# Fitting a minibinder to a greasy site with charged edges

A patch of leucine, valine and methionine side chains, bordered by lysines and acidic residues, poses a double problem. A binder has to cover the nonpolar surface with side chains of matching shape while accommodating charged groups that prefer water. Here that patch belongs to a protein annotated as polyketide cyclase / dehydrase and lipid transport, and the candidate partner is a 63-residue minibinder with three helices.

The target sequence: MAIEGSASIEINAPIDRVYAIAADVEGSPRWQPEIKTAVPIEHGPNGEQTYVKTTVDSKVKTMQSDLRFSYDAPTGLSWRQEEGDLKEVRGSWEFVDLGDGRTKATYNLYVDLGRKLGMVIRGPLVDLMRKQLCDTMPGKLKGFVEAE

The starting binder: SIEELFREALDTARRLTNNDDDDDDDDDEGSDGLSEETLELALAFLAYFAAFFGIDFDELLQQ

This is the structural model for those sequences.
Amino acid sequence: MAIEGSASIEINAPIDRVYAIAADVEGSPRWQPEIKTAVPIEHGPNGEQTYVKTTVDSKVKTMQSDLRFSYDAPTGLSWRQEEGDLKEVRGSWEFVDLGDGRTKATYNLYVDLGRKLGMVIRGPLVDLMRKQLCDTMPGKLKGFVEAE
Amino acid sequence: SIEELFREALDTARRLTNNDDDDDDDDDEGSDGLSEETLELALAFLAYFAAFFGIDFDELLQQ
């Protein structure tokens, strides 16, 4: 069973500013409270965070995902899990300059829980998790960008 | 109810873990039991998401 979705929002900020905040993966916990830490350990020629070790806390254990990032400034970035607790994780942001200091931001997410977790986390619960992980994400970025 | 969804998932994880402890009848490749490591991960996901919906996961675990 996979958690998969796409959600968009219009942000009242220039595309370069929206992109800069999204591309600062180390800073993600400030506006994505679900992420405990994001620690970049590899960088590209222009300082891009290309390999980032992330953790997410729960009351039971800290969950881990090592993500490899690719960047296309200012129009987008994407990532995939290279090592971690889940079978497969992929995601991306896409940004479109709407003019007049406004940006359309689209978040895409794909998470494969794997067979064993998928036997436990099913149907309606997957829908709730998609809403929390994906459908609400553009609003978090918008809120953070516009509050600064 | 959202709480019932979490209870059902937790009950399922418990059932699958109990099956994983049976070493006499699990000679097939298709064992559907959860290892202890997989159970812990499942519980971590449930606990993480329960918090967003105001569900006391510690109380669910006590059942």

Every structure and every effect on binding described here comes from a computer prediction, and none is measured. Each design mutates the best binder so far, called the incumbent. Mutations always belong to the binder, and the target's residues are marked as such.

## The loop and the first helix

The D32F variant's predicted affinity for the target stays about the same. D32, in the binder's long loop, rests against target M119, whereas the phenylalanine finds no lasting partner. The starting binder remains the incumbent.

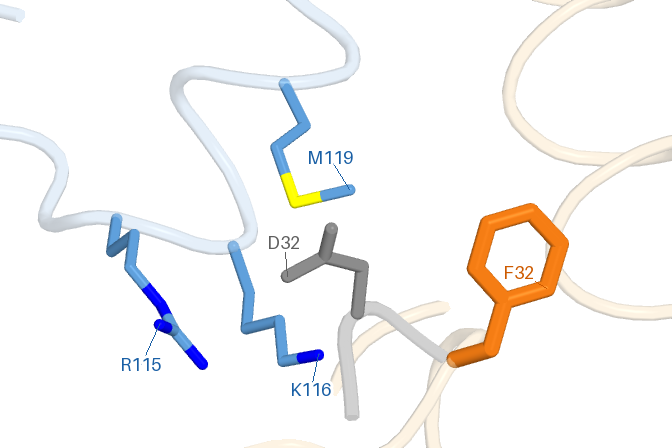
D32F, with the old side chain in gray, the new one in orange, and target R115, K116 and M119 in blue. Only one of the repeated predictions is pictured each time, with dashes for its possible hydrogen bonds; a bond that most other predictions lack is treated as absent in the text.

After F6W, L34D, L46F and F57V together, the binder is predicted to bind far more loosely. Originally F6 meets target L125 and L34 meets target K116, while L46 and F57 only graze the site. The mutant cannot be placed reliably. Two bulkier side chains, a new charge and a lost ring may disturb its packing, but none can be singled out.

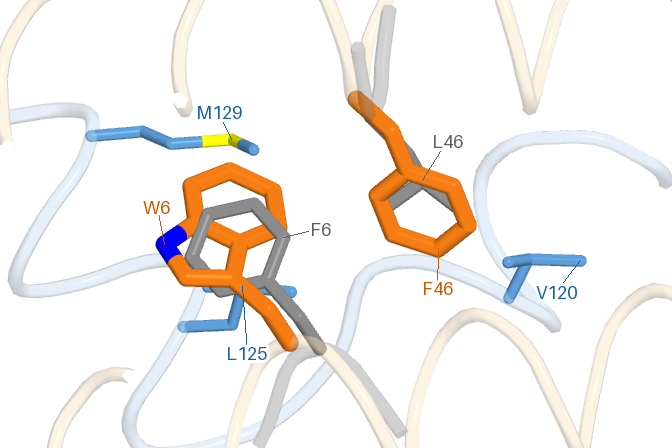
F6W and L46F beside target V120, L125 and M129.

The predicted effect of L5I is favorable for binding. In helix 1, leucine reaches only target P124, while isoleucine touches target P124, L125 and L128, although A9 loses its contact with target V120. Branching closer to the backbone appears to spread the same nonpolar bulk across more of the target helix. This design becomes the incumbent.

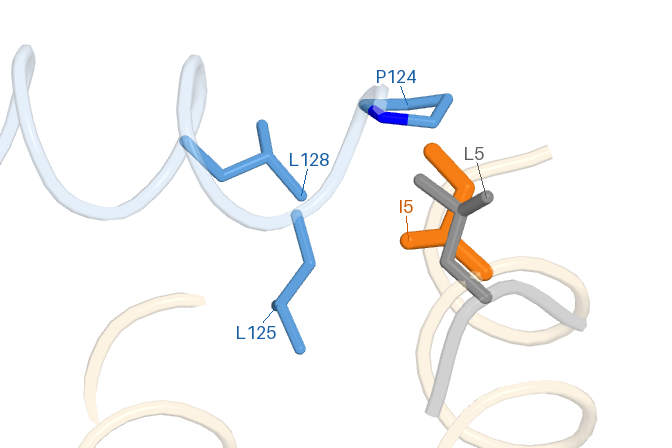
L5I beside target P124, L125 and L128.

## The second helix and its surroundings

The model suggests that F53V leaves affinity lower than before. F53, in helix 2, lies against target L128 and Q132. Valine keeps only the former, and I2 and I5 both lose target L128, despite new contacts from F6 and F45. Valine may be too short to fill this corner.

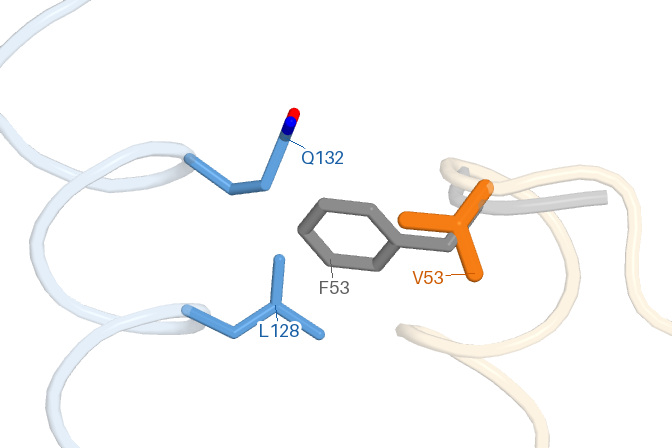
F53V with target L128 and Q132.

With the incumbent as the baseline, L46A sharply lowers predicted affinity. L46 merely brushes target V120 and L125, and alanine makes no stable contact, so the direct loss hardly explains the drop. The leucine may instead support the binder's own core, holding other side chains in place.

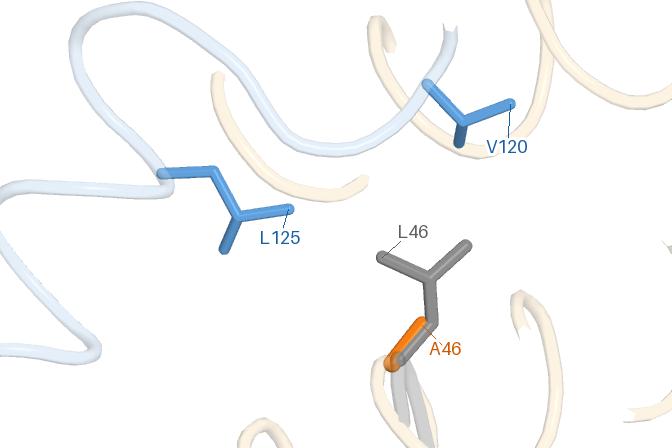
L46A near target V120 and L125.

Computationally, the binder carrying E29Q binds comparably to the incumbent and is not kept. The loop's backbone hydrogen bond to target R115 gives way to a glancing contact, suggesting that neither this bond nor the negative charge matters much.

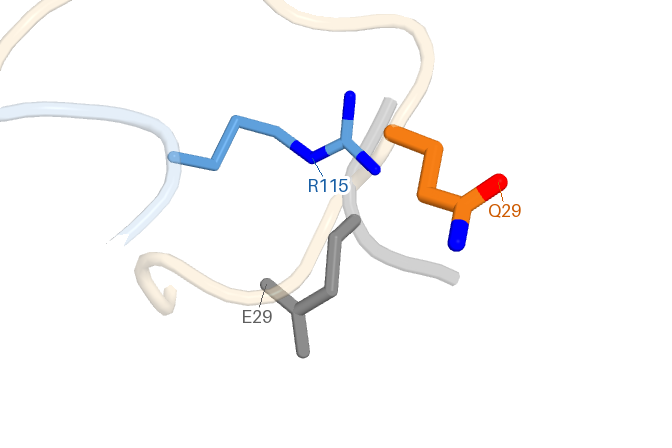
E29Q next to target R115.

Predicted affinity falls steeply for the variant combining L41M, L43A, F52N and F53H. M41 retains the leucine's partners and adds target K61, which E40 loses, and A43 still meets target V60. However, N52 gives up target E34, and H53 only skims target L128 and Q132. Reduced nonpolar coverage is a plausible cause, though the mutations cannot be separated.

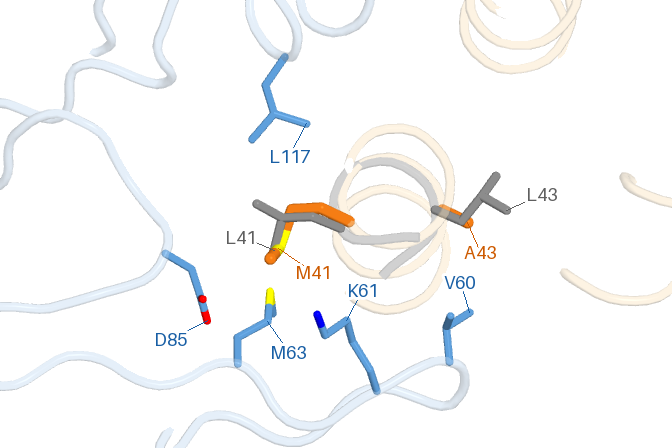
L41M and L43A among target V60, K61, M63, D85 and L117.

After F53M, the binder is expected to bind as before, so phenylalanine stays. Methionine touches target L128 and loses target Q132, just as valine does. That loss alone therefore cannot explain valine's result, and methionine's longer, more helix-friendly side chain may make the difference.

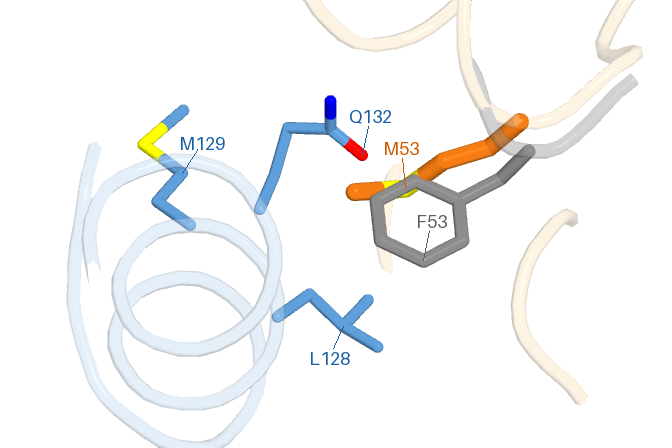
F53M with target L128, M129 and Q132.

For A9G, L46R, F53E and D58A, the computed effect is strongly unfavorable. No dependable bound arrangement emerges. The set puts charges at two nonpolar positions, introduces a flexible glycine into helix 1 and removes the acid that pairs with target K59. Any of these could contribute.

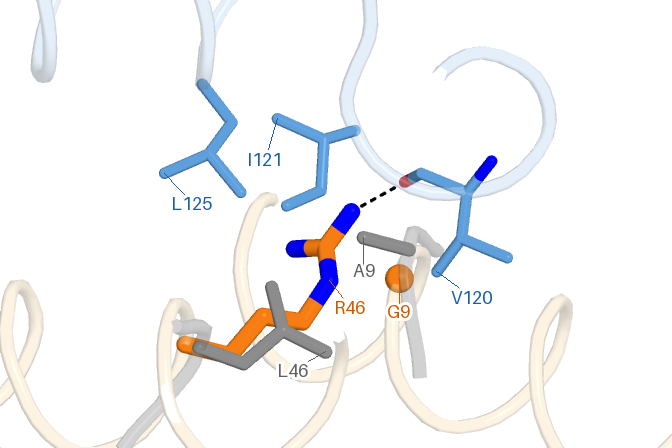
L46R and A9G near target V120, I121 and L125.

## The central face of the second helix

The model suggests that F45I leaves affinity higher than before. Phenylalanine touches target M63, L86, L117 and I121. Isoleucine keeps only the last two, while T38 gains a contact with target L117. A smaller nonpolar side chain may let the helix settle more comfortably, even with fewer partners. F45I joins L5I in the incumbent.

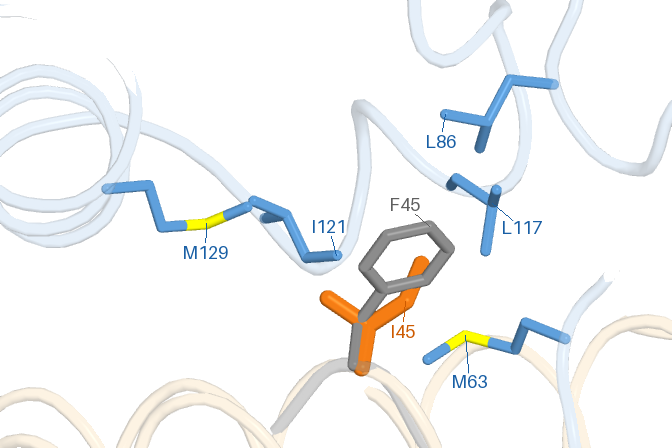
F45I among target M63, L86, L117, I121 and M129.

Against that baseline, E36R, Y48F, F52K and F53Y together raise predicted affinity. Y53 preserves the ring's contacts and adds hydrogen bonds to target Q132 and the backbone of target L128, a natural fit where nonpolar and polar surfaces meet. F48 loses tyrosine's hydrogen bond to the backbone of target E34 but still lies against target E34, V56 and M63. K52 keeps target Q132 while releasing target P33 and E34, and position 36 has no consistent partner either way. The new hydrogen bonds are a tempting explanation, but no design isolates them. All four mutations are carried forward.

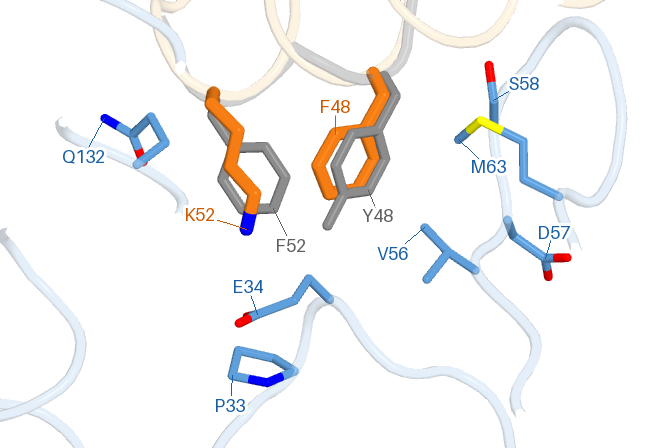
Y48F and F52K with target P33, E34, V56, M63 and Q132.

Computationally, the binder carrying I45R binds less well than the incumbent. Arginine forms a salt bridge with target D85 and trades target L117 and M129 for target M63 and L86. Meanwhile T38 and L41 each lose a contact, and A44 loses its backbone hydrogen bond to target S58. The ion pair apparently cannot repay the cost of fitting a long, charged side chain among nonpolar ones.

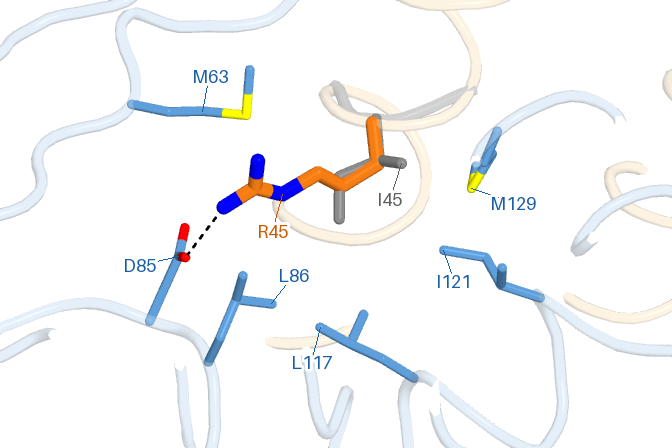
I45R among target M63, D85, L86, L117, I121 and M129.

The variant with A42E, A44I, I45P and F48Y shows a large decrease in predicted affinity. Its position on the target is uncertain, leaving only the old contacts to interpret. A44 normally nestles against target V60, K61 and M63, where isoleucine might not fit, and proline at position 45 could distort the helix in the middle of the interface.

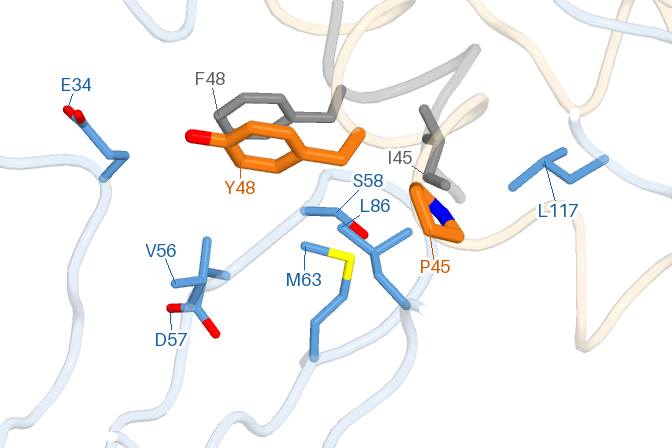
F48Y and I45P with target E34, V56, M63, L86 and L117.

## Around the rim and back across the core

After I5F, S31G, A42D and K52E, the modelled binding is far looser. F5 misses target L128, and the loop loses its backbone hydrogen bonds from positions 31 and 33 to target K116. D42 forms a salt bridge with that lysine and contacts target L117, which T38 and L41 both lose. E52 adds a hydrogen bond to target Q132. The new polar contacts seem a poor exchange for the old arrangement, though no single mutation can be blamed.

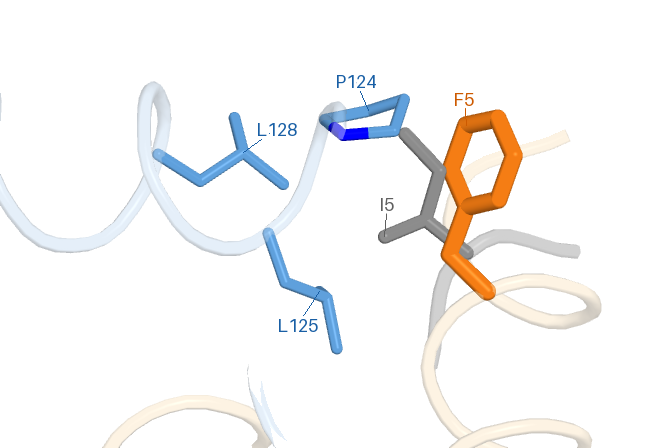
I5F beside target P124, L125 and L128.

The predicted effect of D32P is neutral, and the incumbent stands. Aspartate now only grazes target R115, K116 and M119, and proline grazes just the lysine. Together with D32F, this suggests a tolerant loop position.

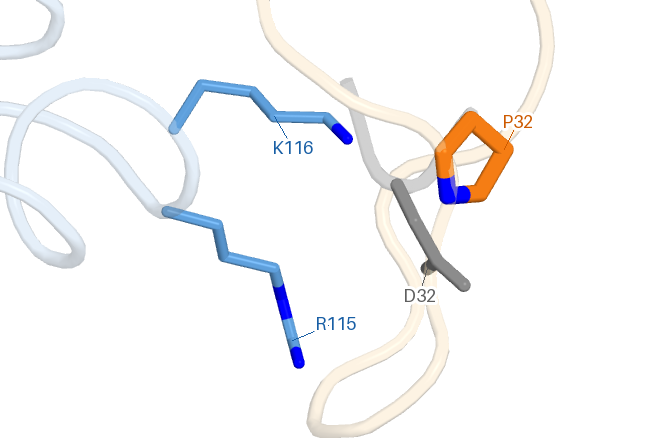
D32P near target R115 and K116.

The model suggests that L46I leaves affinity about where it is, so leucine stays. Isoleucine keeps a faint contact with target V120, while F6 gains target L128 and F57 gains target V60. Set beside L46A, this implies that nonpolar bulk matters more here than exact branching.

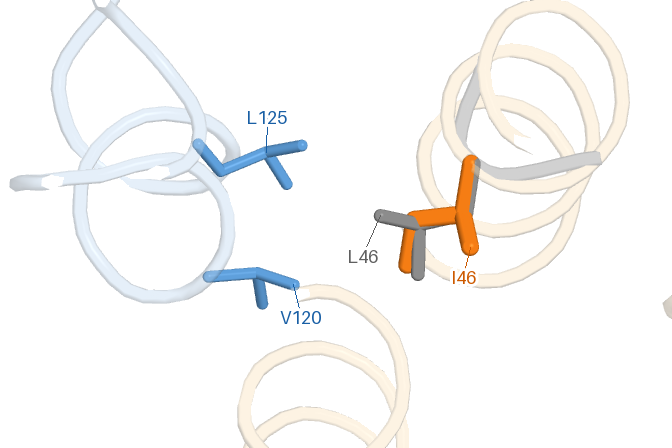
L46I near target V120 and L125.

Relative to the incumbent, D21T, E40T, A47S and Q62N keep predicted affinity near baseline and are not adopted. Positions 21 and 62 have no stable target contacts before or after. T40 sits more fully against target K61, S47 touches the site as lightly as alanine does, and A44 loses its hydrogen bond to target S58. These changes may be individually minor, or they may cancel.

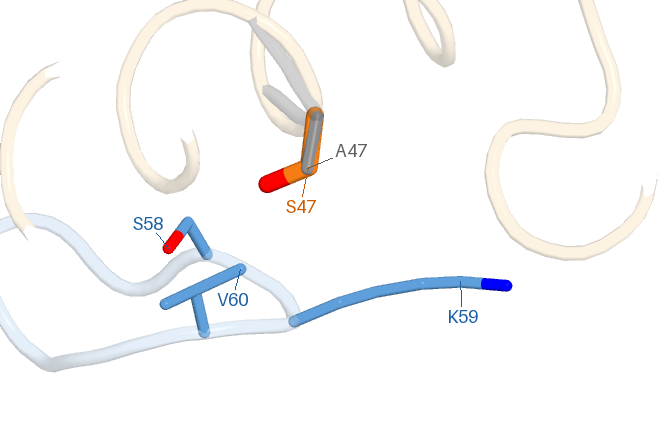
A47S beside target S58, K59 and V60.

Computationally, the binder carrying I5E, L34W, L41K and F48Y binds far less favorably than the incumbent. E5 loses target L128, Y48 loses target M63, and T38 and I45 both lose target L117. In return, W34 reaches target V120 and K41 hydrogen-bonds to the backbone of target D85. Placing charges at two nonpolar contact positions is a plausible cost, but the design does not isolate it.

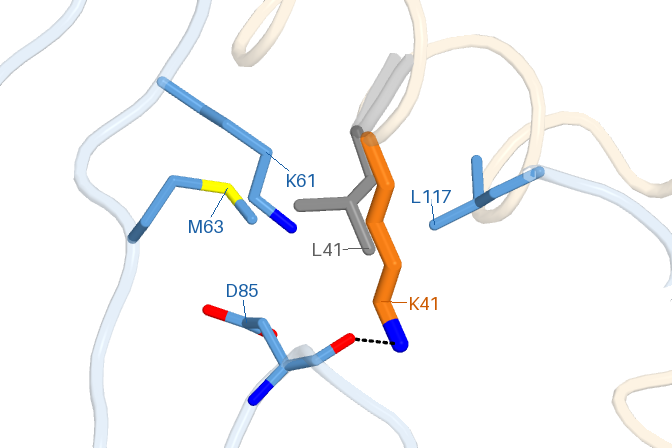
L41K among target K61, M63, D85 and L117.

The K52L variant's predicted affinity is maintained, and lysine stays. Both side chains lie against target Q132, so this contact probably does not depend on the positive charge.

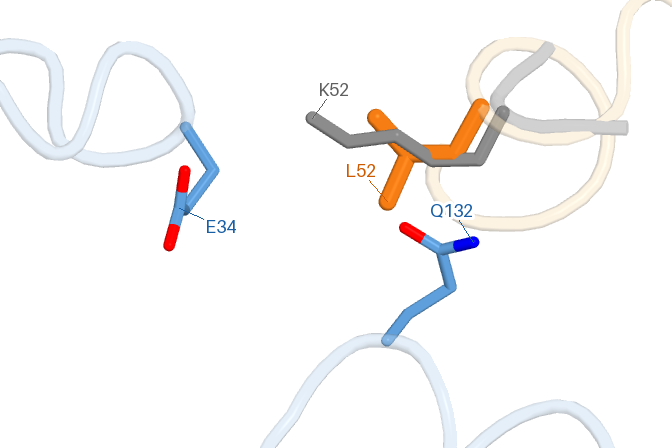
K52L with target E34 and Q132.

## What this target wants from a binder

The best design carries L5I, E36R, F45I, Y48F, F52K and F53Y. It is predicted to bind far better than the starting binder, and its interface is modelled with confidence.

Its sequence: SIEEIFREALDTARRLTNNDDDDDDDDDEGSDGLSRETLELALAILAFFAAKYGIDFDELLQQ

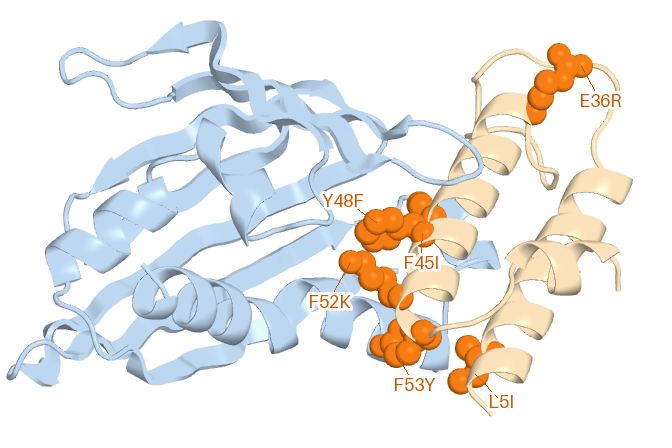
The final complex, with the target in pale blue, the binder in pale orange and the side chains that differ from the start as orange spheres.

The predictions favor a largely nonpolar face built from two helices. On helix 1, I2, I5 and F6 cover target P124, L125 and L128, with isoleucine preferred to leucine at position 5, while T12, A13 and L16 cover target M119 and V120. On helix 2, L41, a small A44, I45 and the rings of F48 and F49 span the surface from target V56 and M63 to target L117 and L133. Position 45 does better with isoleucine than with phenylalanine or arginine, and position 46 wants the bulk of leucine or isoleucine despite its slight contact.

At position 53, the predictions favor an aromatic ring or a long nonpolar side chain, and the best design's tyrosine also supplies hydrogen bonds. The loop holds target K116 through the backbone of S31 and G33, while positions 29, 32 and 52 tolerate the single substitutions tried.

The predictions argue against shrinking positions 46 and 53 and against a charge at position 45, even when it makes a salt bridge. Less directly, the combined mutations warn against charges elsewhere on the nonpolar face and against proline within helix 2.